# Mutating a minibinder against a DUF2917 protein

The target is a DUF2917 domain-containing protein from Deferribacterales.

Target sequence: MAELYSVIMNALKECAMKGKSLRMSLGKNKLVSLNGIKKASLICEKGKLWITGTKEGDIVVKSGETVSLFPLHSLVIQGGTESMFSMEIN

Starting binder: SLEERKAIVLDFVRRIKEILDDLIIPVVGGSLTIDTGRYARGLAEILKQAKEEAKRLFRQVSDPAELARQLDDLVEITKRRIRELPYQ

A model of the two together, with the target as the first chain:
């Protein structure tokens, strides 16, 4: 019982941790503005992204690449082509 | 049996993970603005409530068939809540 309970609780904990991630698809030239982020990790899964709103200025992120983002205010992401990305927000 | 109920809860967890892995917010009409704090807090609360209800059901429902039925309902409720979560 205790061992089974622990296995279930660990599995349920994993589900709860996914609440801090965001996954989006962007059509070509479509924009998303993300407010309220101080720090995030983004991976471009498909296509390519133009990103602005951080102190690093304009960033291009290609498929397979990961970046750390430190937005000043709003984070703006535009699809260069049909694109997909995942983001973990801290 | 205990093993049956264990398998049923692990299947529930798998189904919730699939909902989350398949959760993609599309931007198709011009642009979209997201209040990420509100969205993240809302999603986390939905998942926390699903976790607590699954835990309660596992403790309180001894019949595996009934547990499976109630966890099926919980999956659908959770999926609906996630789909209805506001972005702004």
């Amino acid at each position: 019982m205790a061992e089974l309970y622990s296995v279930i609780m660990n599995a349920l904990k994993e589900c709860a941790m996914k609440g801090k991630s965001l996954r989006m698809s962007l059509g070509k030239n479509k924009l998303v503005s993300l407010n309220g982020i101080k720090k995030a990790s983004l991976i471009c899964e498909k296509g390519k992204l133009w990103i602005t709103g951080t102190k690093e200025g304009d960033i291009v992120v290609k498929s397979g690449e990961t970046v750390s983002l430190f937005p000043l205010h709003s984070l703006v992401i535009q699809g260069g082509t049909e694109s997909m990305f995942s983001m973990e927000i801290n | 049996s205990l093993e049956e109920r264990k398998a049923i809860v692990l299947d529930f967890v798998r189904r919730i993970k699939e909902i989350l892995d398949d959760l993609i917010i599309p931007v198709v009409g011009g642009s979209l603005t997201i209040d990420t704090g509100r969205y993240a807090r809302g999603l986390a609360e939905i998942l926390k409530q699903a976790k607590e209800e699954a835990k309660r059901l596992f403790r309180q429902v001894s019949d595996p068939a009934e547990l499976a039925r109630q966890l099926d309902d919980l999956v659908e409720i959770t999926k609906r809540r996630i789909r209805e979560l506001p972005y702004q």

Every structure and binding outcome here is a computational prediction rather than a measurement.

## I to N at position 24

Problem: Binder loop residue I24 rests against target R23, M24, S25 and M84. Does asparagine bring stronger predicted binding than the parent, the best design so far?

Solution: No, predicted binding weakens. Hydrogen bonds to target S25 replace the packing and probably cannot repay the lost nonpolar contact.

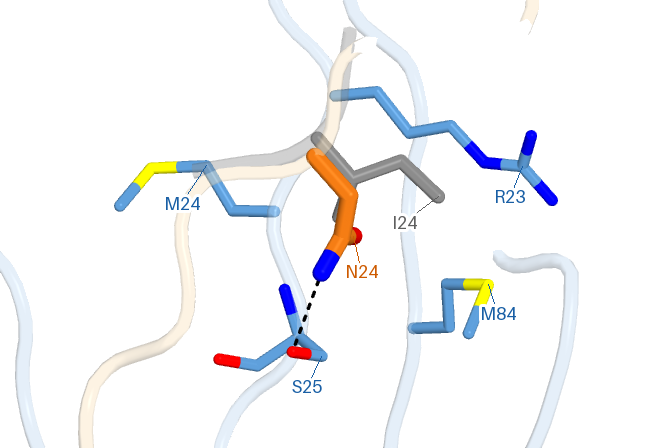
I to N at position 24 (old side chain gray, new orange), with target R23, M24, S25 and M84 (blue). These views use one predicted model apiece and draw its polar contacts as dashes; a bond that most other predictions lack is treated as absent in the text.

## T to Y at position 36

Problem: T36, in the binder's second helix, touches target L34, I37 and I89 and hydrogen-bonds to N35. Does predicted binding get worse or better with tyrosine?

Solution: Most likely neither, so the parent stays. The ring reaches target K20 but gives up L34 and the side-chain bond to N35, while binder G29 gains a bond to target K30. These changes may cancel.

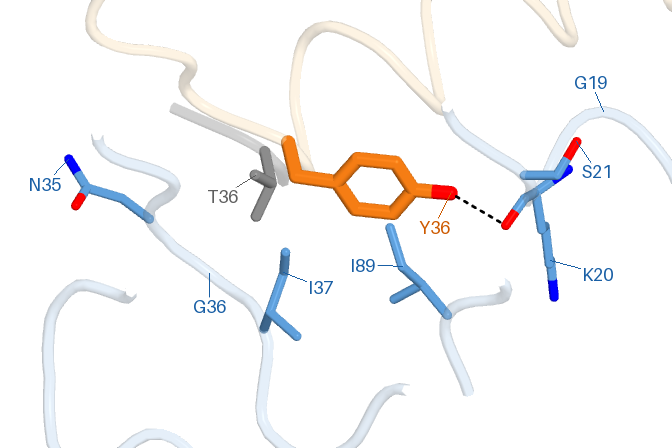
T to Y at position 36, with target K20, N35, I37 and I89.

## V to I at position 13, I to H at 34, R to A at 59

Problem: Binder V13 touches target A11 and L12, strand residue I34 meets target M24, V32 and L34, and R59 hydrogen-bonds to target Y5. Could these mutations boost predicted affinity?

Solution: No, it likely falls sharply, and no reliable complex emerges. Polar histidine may suit the nonpolar patch poorly, though its effect is not isolated.

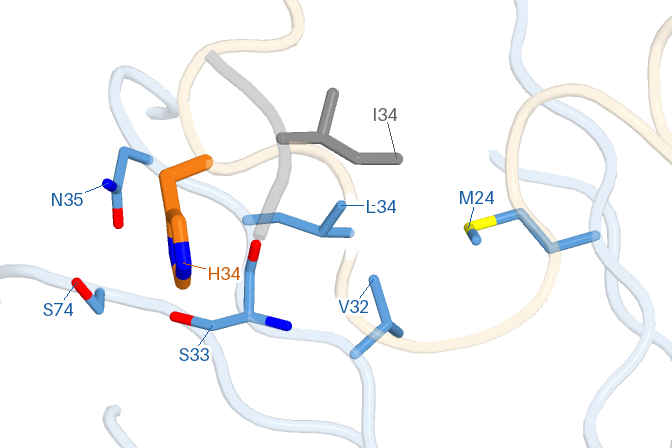
I to H at position 34, overlaid on the parent's pose, with target M24, V32 and L34.

## V to I at position 9, L to Q at 32, L to P at 43

Problem: Binder V9 and L43 touch target I8 and G19 respectively, while L32 pairs its backbone with target L31 and S33. Would this variant be expected to bind better or worse?

Solution: Far worse, with its placement uncertain. One possible cause is that proline, lacking a backbone NH, disrupts the second helix.

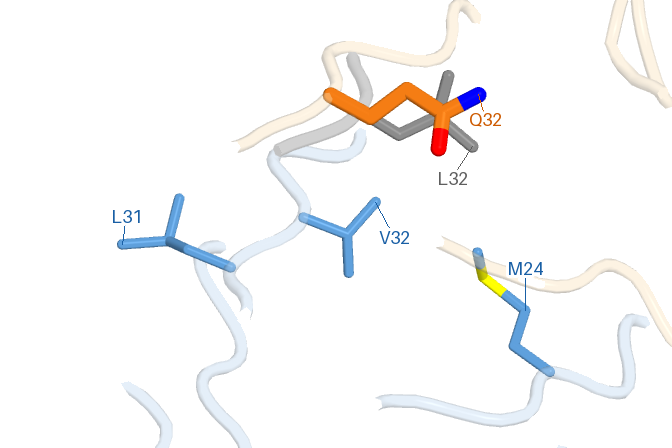
L to Q at position 32, with target M24, L31 and V32.

## I to E at position 24, T to S at 33, K to I at 55

Problem: Binder I24 covers the patch around target M24, T33 touches target S33, and K55 meets target Y5 and M9. Do these mutations compromise predicted binding?

Solution: Yes, and the model cannot settle on a pose. Charge on the methionine patch is a plausible contributor.

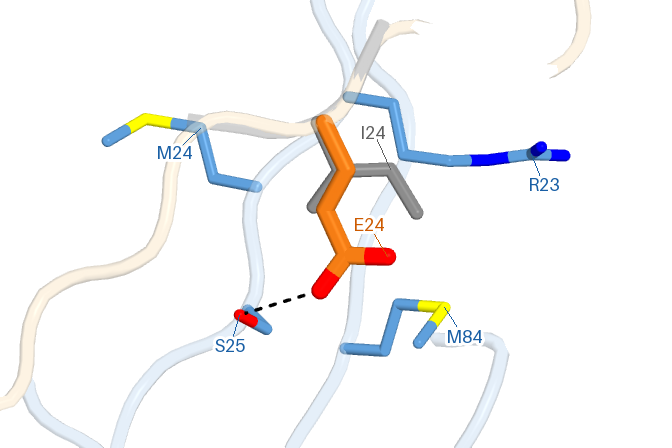
I to E at position 24, with target R23, M24, S25 and M84.

## Y to E at position 39

Problem: Y39, in the binder's second helix, leans on target L22. Does glutamate bring stronger predicted binding?

Solution: No, it weakens greatly, leaving no dependable pose. A carboxylate is probably a poor substitute for a ring against leucine.

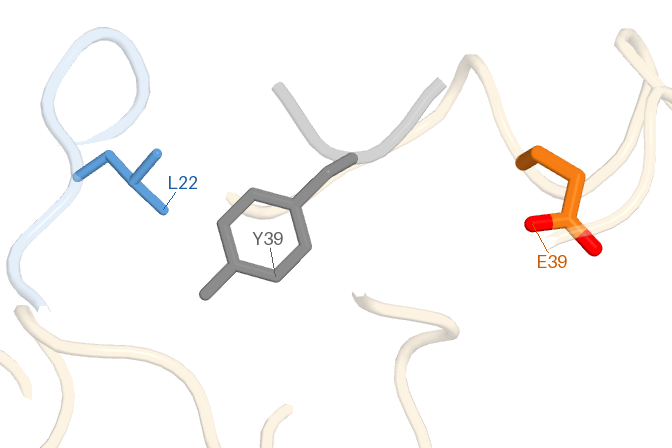
Y to E at position 39, overlaid on the parent's pose, with target L22.

## I to M at position 34

Problem: Binder I34 lies against target M24, V32 and L34, its backbone paired with S33 and N35. Does predicted binding get worse or better with methionine?

Solution: Much worse, most likely, with no clear docking. Nonpolar character alone seems insufficient: isoleucine's branched shape may both favor the strand and fit the patch.

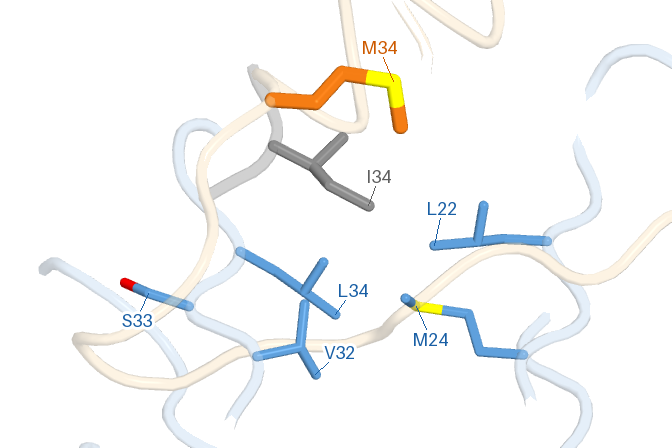
I to M at position 34, overlaid on the parent's pose, with target M24, V32 and L34.

## K to Q at position 55

Problem: K55, in the binder's second helix, contacts target Y5 and M9. Could glutamine boost predicted affinity?

Solution: No, it likely stays level, and the parent remains. Glutamine only grazes target M9, suggesting that lysine's contacts contribute little.

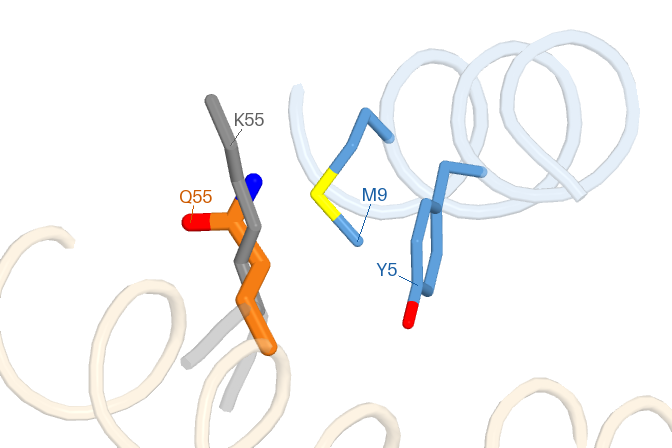
K to Q at position 55, with target Y5 and M9.

## K to A at position 17, I to E at 24, T to V at 36

Problem: Binder K17 forms a salt bridge with target E14, I24 covers target M24, and T36 bonds to target N35. Would this variant bind better or worse than the parent?

Solution: Far worse in the prediction, with no trustworthy pose. Losses at three separate sites may add up.

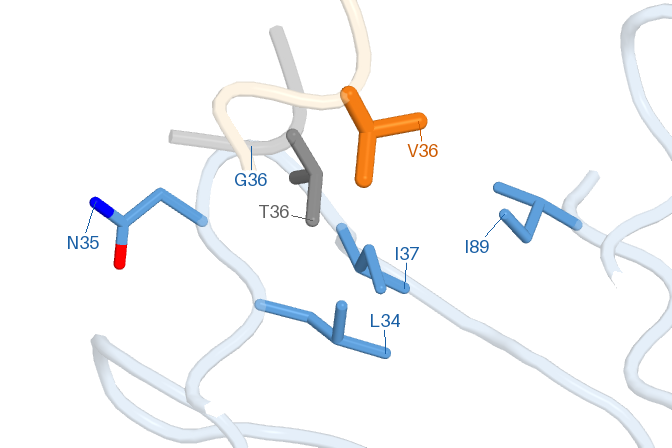
T to V at position 36, with target L34, N35, I37 and I89.

## K to I at position 17, L to V at 20, K to R at 48

Problem: In the binder's first helix, K17 pairs with target E14 and L20 touches target K18. K48, in the second, has no steady contact. Do these mutations compromise predicted binding?

Solution: No, they improve it, and this variant becomes the parent. I17 trades the salt bridge for packing against target C15, V20 retains target K18, and R48 remains unengaged. Nonpolar contact may be worth more here, though no mutation is tested alone.

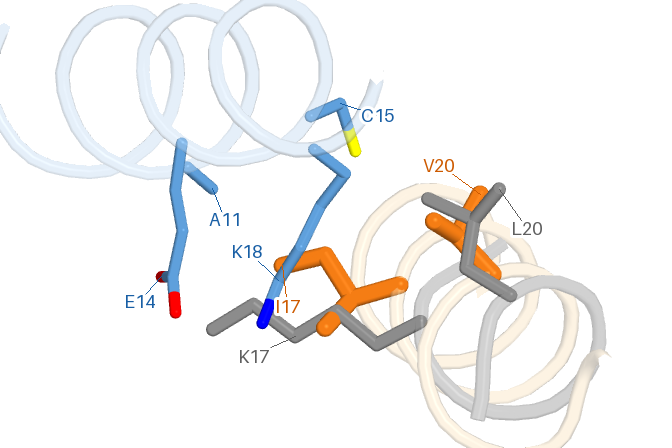
K to I at position 17 and L to V at 20, with target E14, C15 and K18.

## I to D at position 24

Problem: The new parent keeps loop residue I24 beside target M24 and M84. Does aspartate bring stronger predicted binding?

Solution: No, it weakens greatly, and the pose becomes uncertain. As with asparagine and the glutamate variants, the likely problem is polarity on a nonpolar patch.

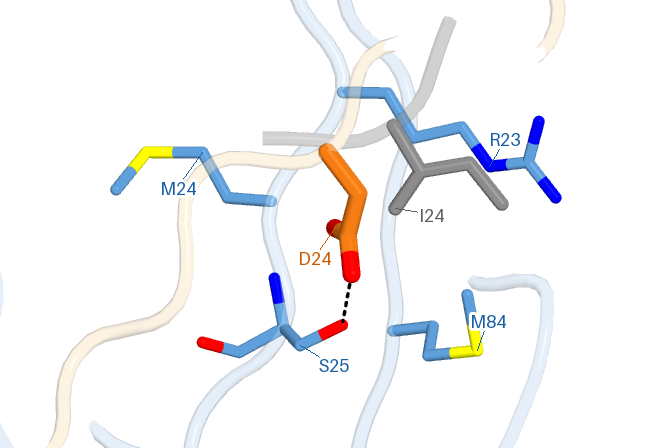
I to D at position 24, with target R23, M24, S25 and M84.

## G to W at position 30, L to K at 47, K to F at 51

Problem: Binder loop residue G30 makes a backbone bond to target L31, while L47 and K51 touch target C15 and L12 respectively. Does predicted binding get worse or better?

Solution: Much worse, most likely, with no convincing complex. Tryptophan may distort the loop, and lysine may bring charge into a nonpolar contact.

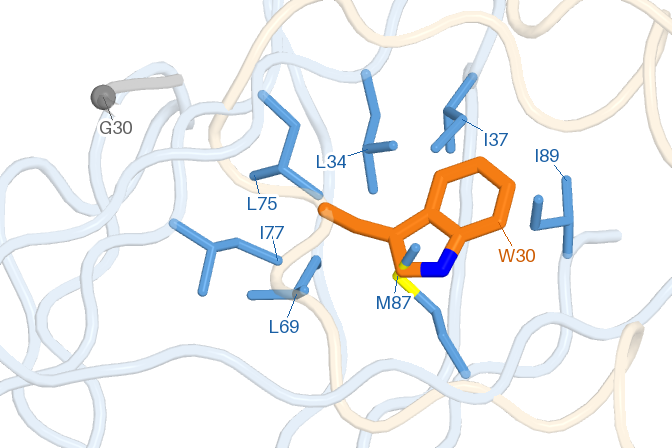
G to W at position 30, overlaid on the parent's pose, with target L34, I37, L75 and I77.

## K to E at position 6, I to E at 24, T to N at 36

Problem: Binder K6 touches target L4, I24 meets target M24 and M84, and T36 sits against target L34, I37 and I89. Could these mutations boost predicted affinity?

Solution: No, it likely drops steeply, and placement is unreliable. Glutamate at 24 is again a suspect, though the others may contribute.

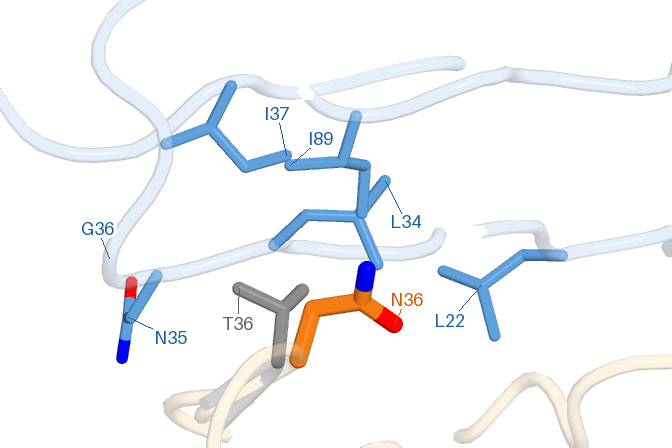
T to N at position 36, overlaid on the parent's pose, with target L34, N35, I37 and I89.

## L to N at position 2, I to M at 17, K to M at 55

Problem: Binder I17 touches target C15, while L2 and K55 lack steady contacts in this parent. Would this variant be expected to bind better or worse?

Solution: Far better, and all three mutations carry forward. M17 spans target A11 and C15, M55 brushes target I8, and N2 stays unengaged. Binder V13, I16 and V20 shift onto target I8, L12 and C15, so the helices may seat together better. No single mutation can take the credit.

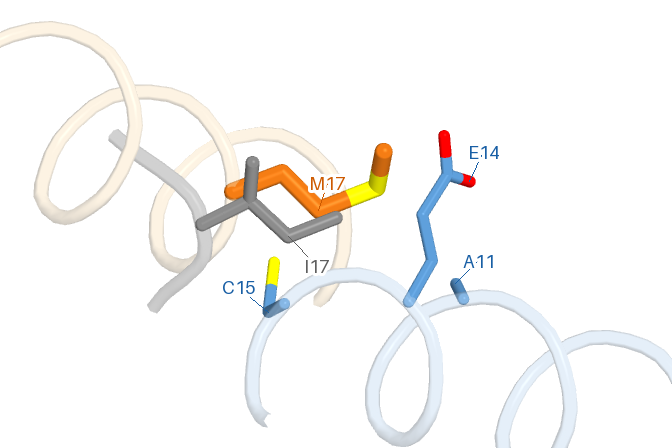
I to M at position 17, with target A11, E14 and C15.

## K to G at position 51

Problem: K51, in the binder's second helix, presses against target I8, M9 and L12. Does glycine compromise predicted binding?

Solution: No, it improves it, giving a new parent. G51 hardly reaches those residues, but binder E52 now packs against and hydrogen-bonds to target Y5. Glycine usually destabilizes helices, yet removing bulk here may allow a closer fit.

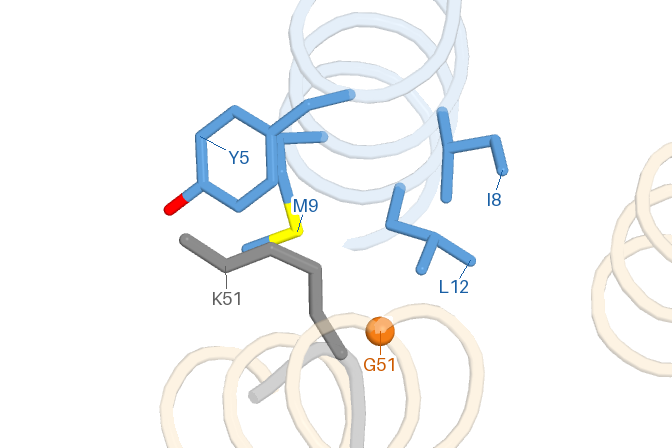
K to G at position 51, with target Y5, I8, M9 and L12.

## I to E at position 16, L to Y at 32, E to Y at 52

Problem: Binder I16 touches target L12, L32 pairs with target L31 and S33, and E52 meets target Y5 and M9. Do these mutations bring stronger predicted binding?

Solution: No, it weakens greatly. E16 puts charge against target L12, and Y52 loses the hydrogen bond to target Y5. Y32 keeps its pairing, but the preceding loop loses bonds to target K30 and L31. Each change may contribute.

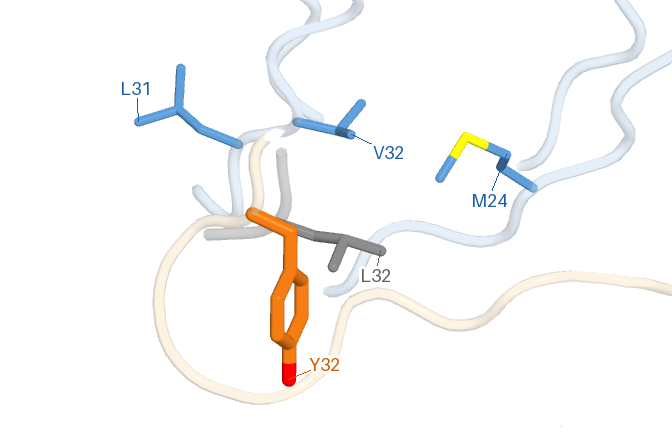
L to Y at position 32, with target M24, L31 and V32.

## T to N at position 33, T to V at 36, Y to T at 39

Problem: Binder T33 touches target S33, T36 bonds to target N35, and Y39 covers target L22. Does predicted binding get worse or better?

Solution: Worse, most likely. N33 only skims target S33, V36 keeps its packing but lacks the hydroxyl that bonds to target N35, and T39 loses target L22. The missing ring probably matters, given the earlier result with glutamate.

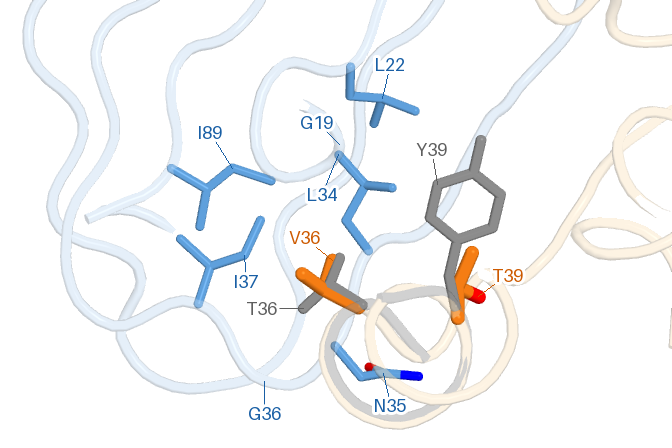
T to V at position 36 and Y to T at 39, with target L22, L34, N35 and I37.

## The best design and what this target wants

The variant with K to G at position 51 is best overall, with far better predicted binding than the start. It inherits N2, M17, V20, R48 and M55.

Final binder: SNEERKAIVLDFVRRIMEIVDDLIIPVVGGSLTIDTGRYARGLAEILRQAGEEAMRLFRQVSDPAELARQLDDLVEITKRRIRELPYQ

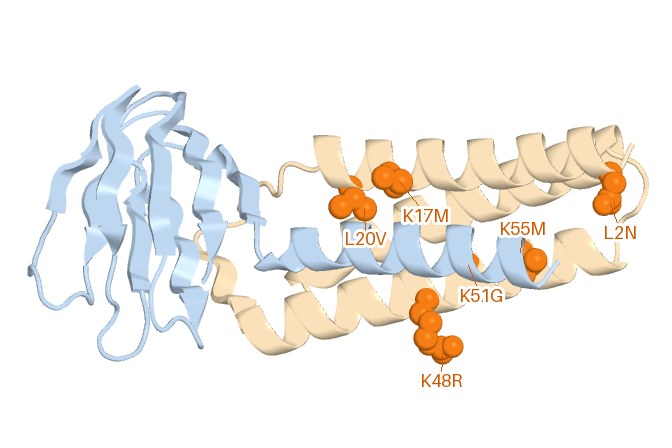
The final complex, target pale blue and binder pale orange, with side chains that differ from the start as orange spheres.

The predictions favor a binder that holds two surfaces. Along the target's strands, binder residues 25 to 36 supply backbone hydrogen bonds. Alongside these, the models prefer nonpolar I24 against target M24 and M84, branched I34 against target M24 and L34, and aromatic Y39 against target L22. Binder position 36 accepts threonine or tyrosine.

Along the target's helix, they favor nonpolar side chains at binder positions 13, 16, 17, 20, 47 and 55, although that evidence comes from combined mutations. Glycine is preferred to lysine at 51, with binder E52 reaching target Y5.

They disfavor asparagine or acidic residues at binder position 24, methionine at 34 and glutamate at 39. Less certainly, they argue against charge at 16 or 47, bulk at 30 and proline at 43.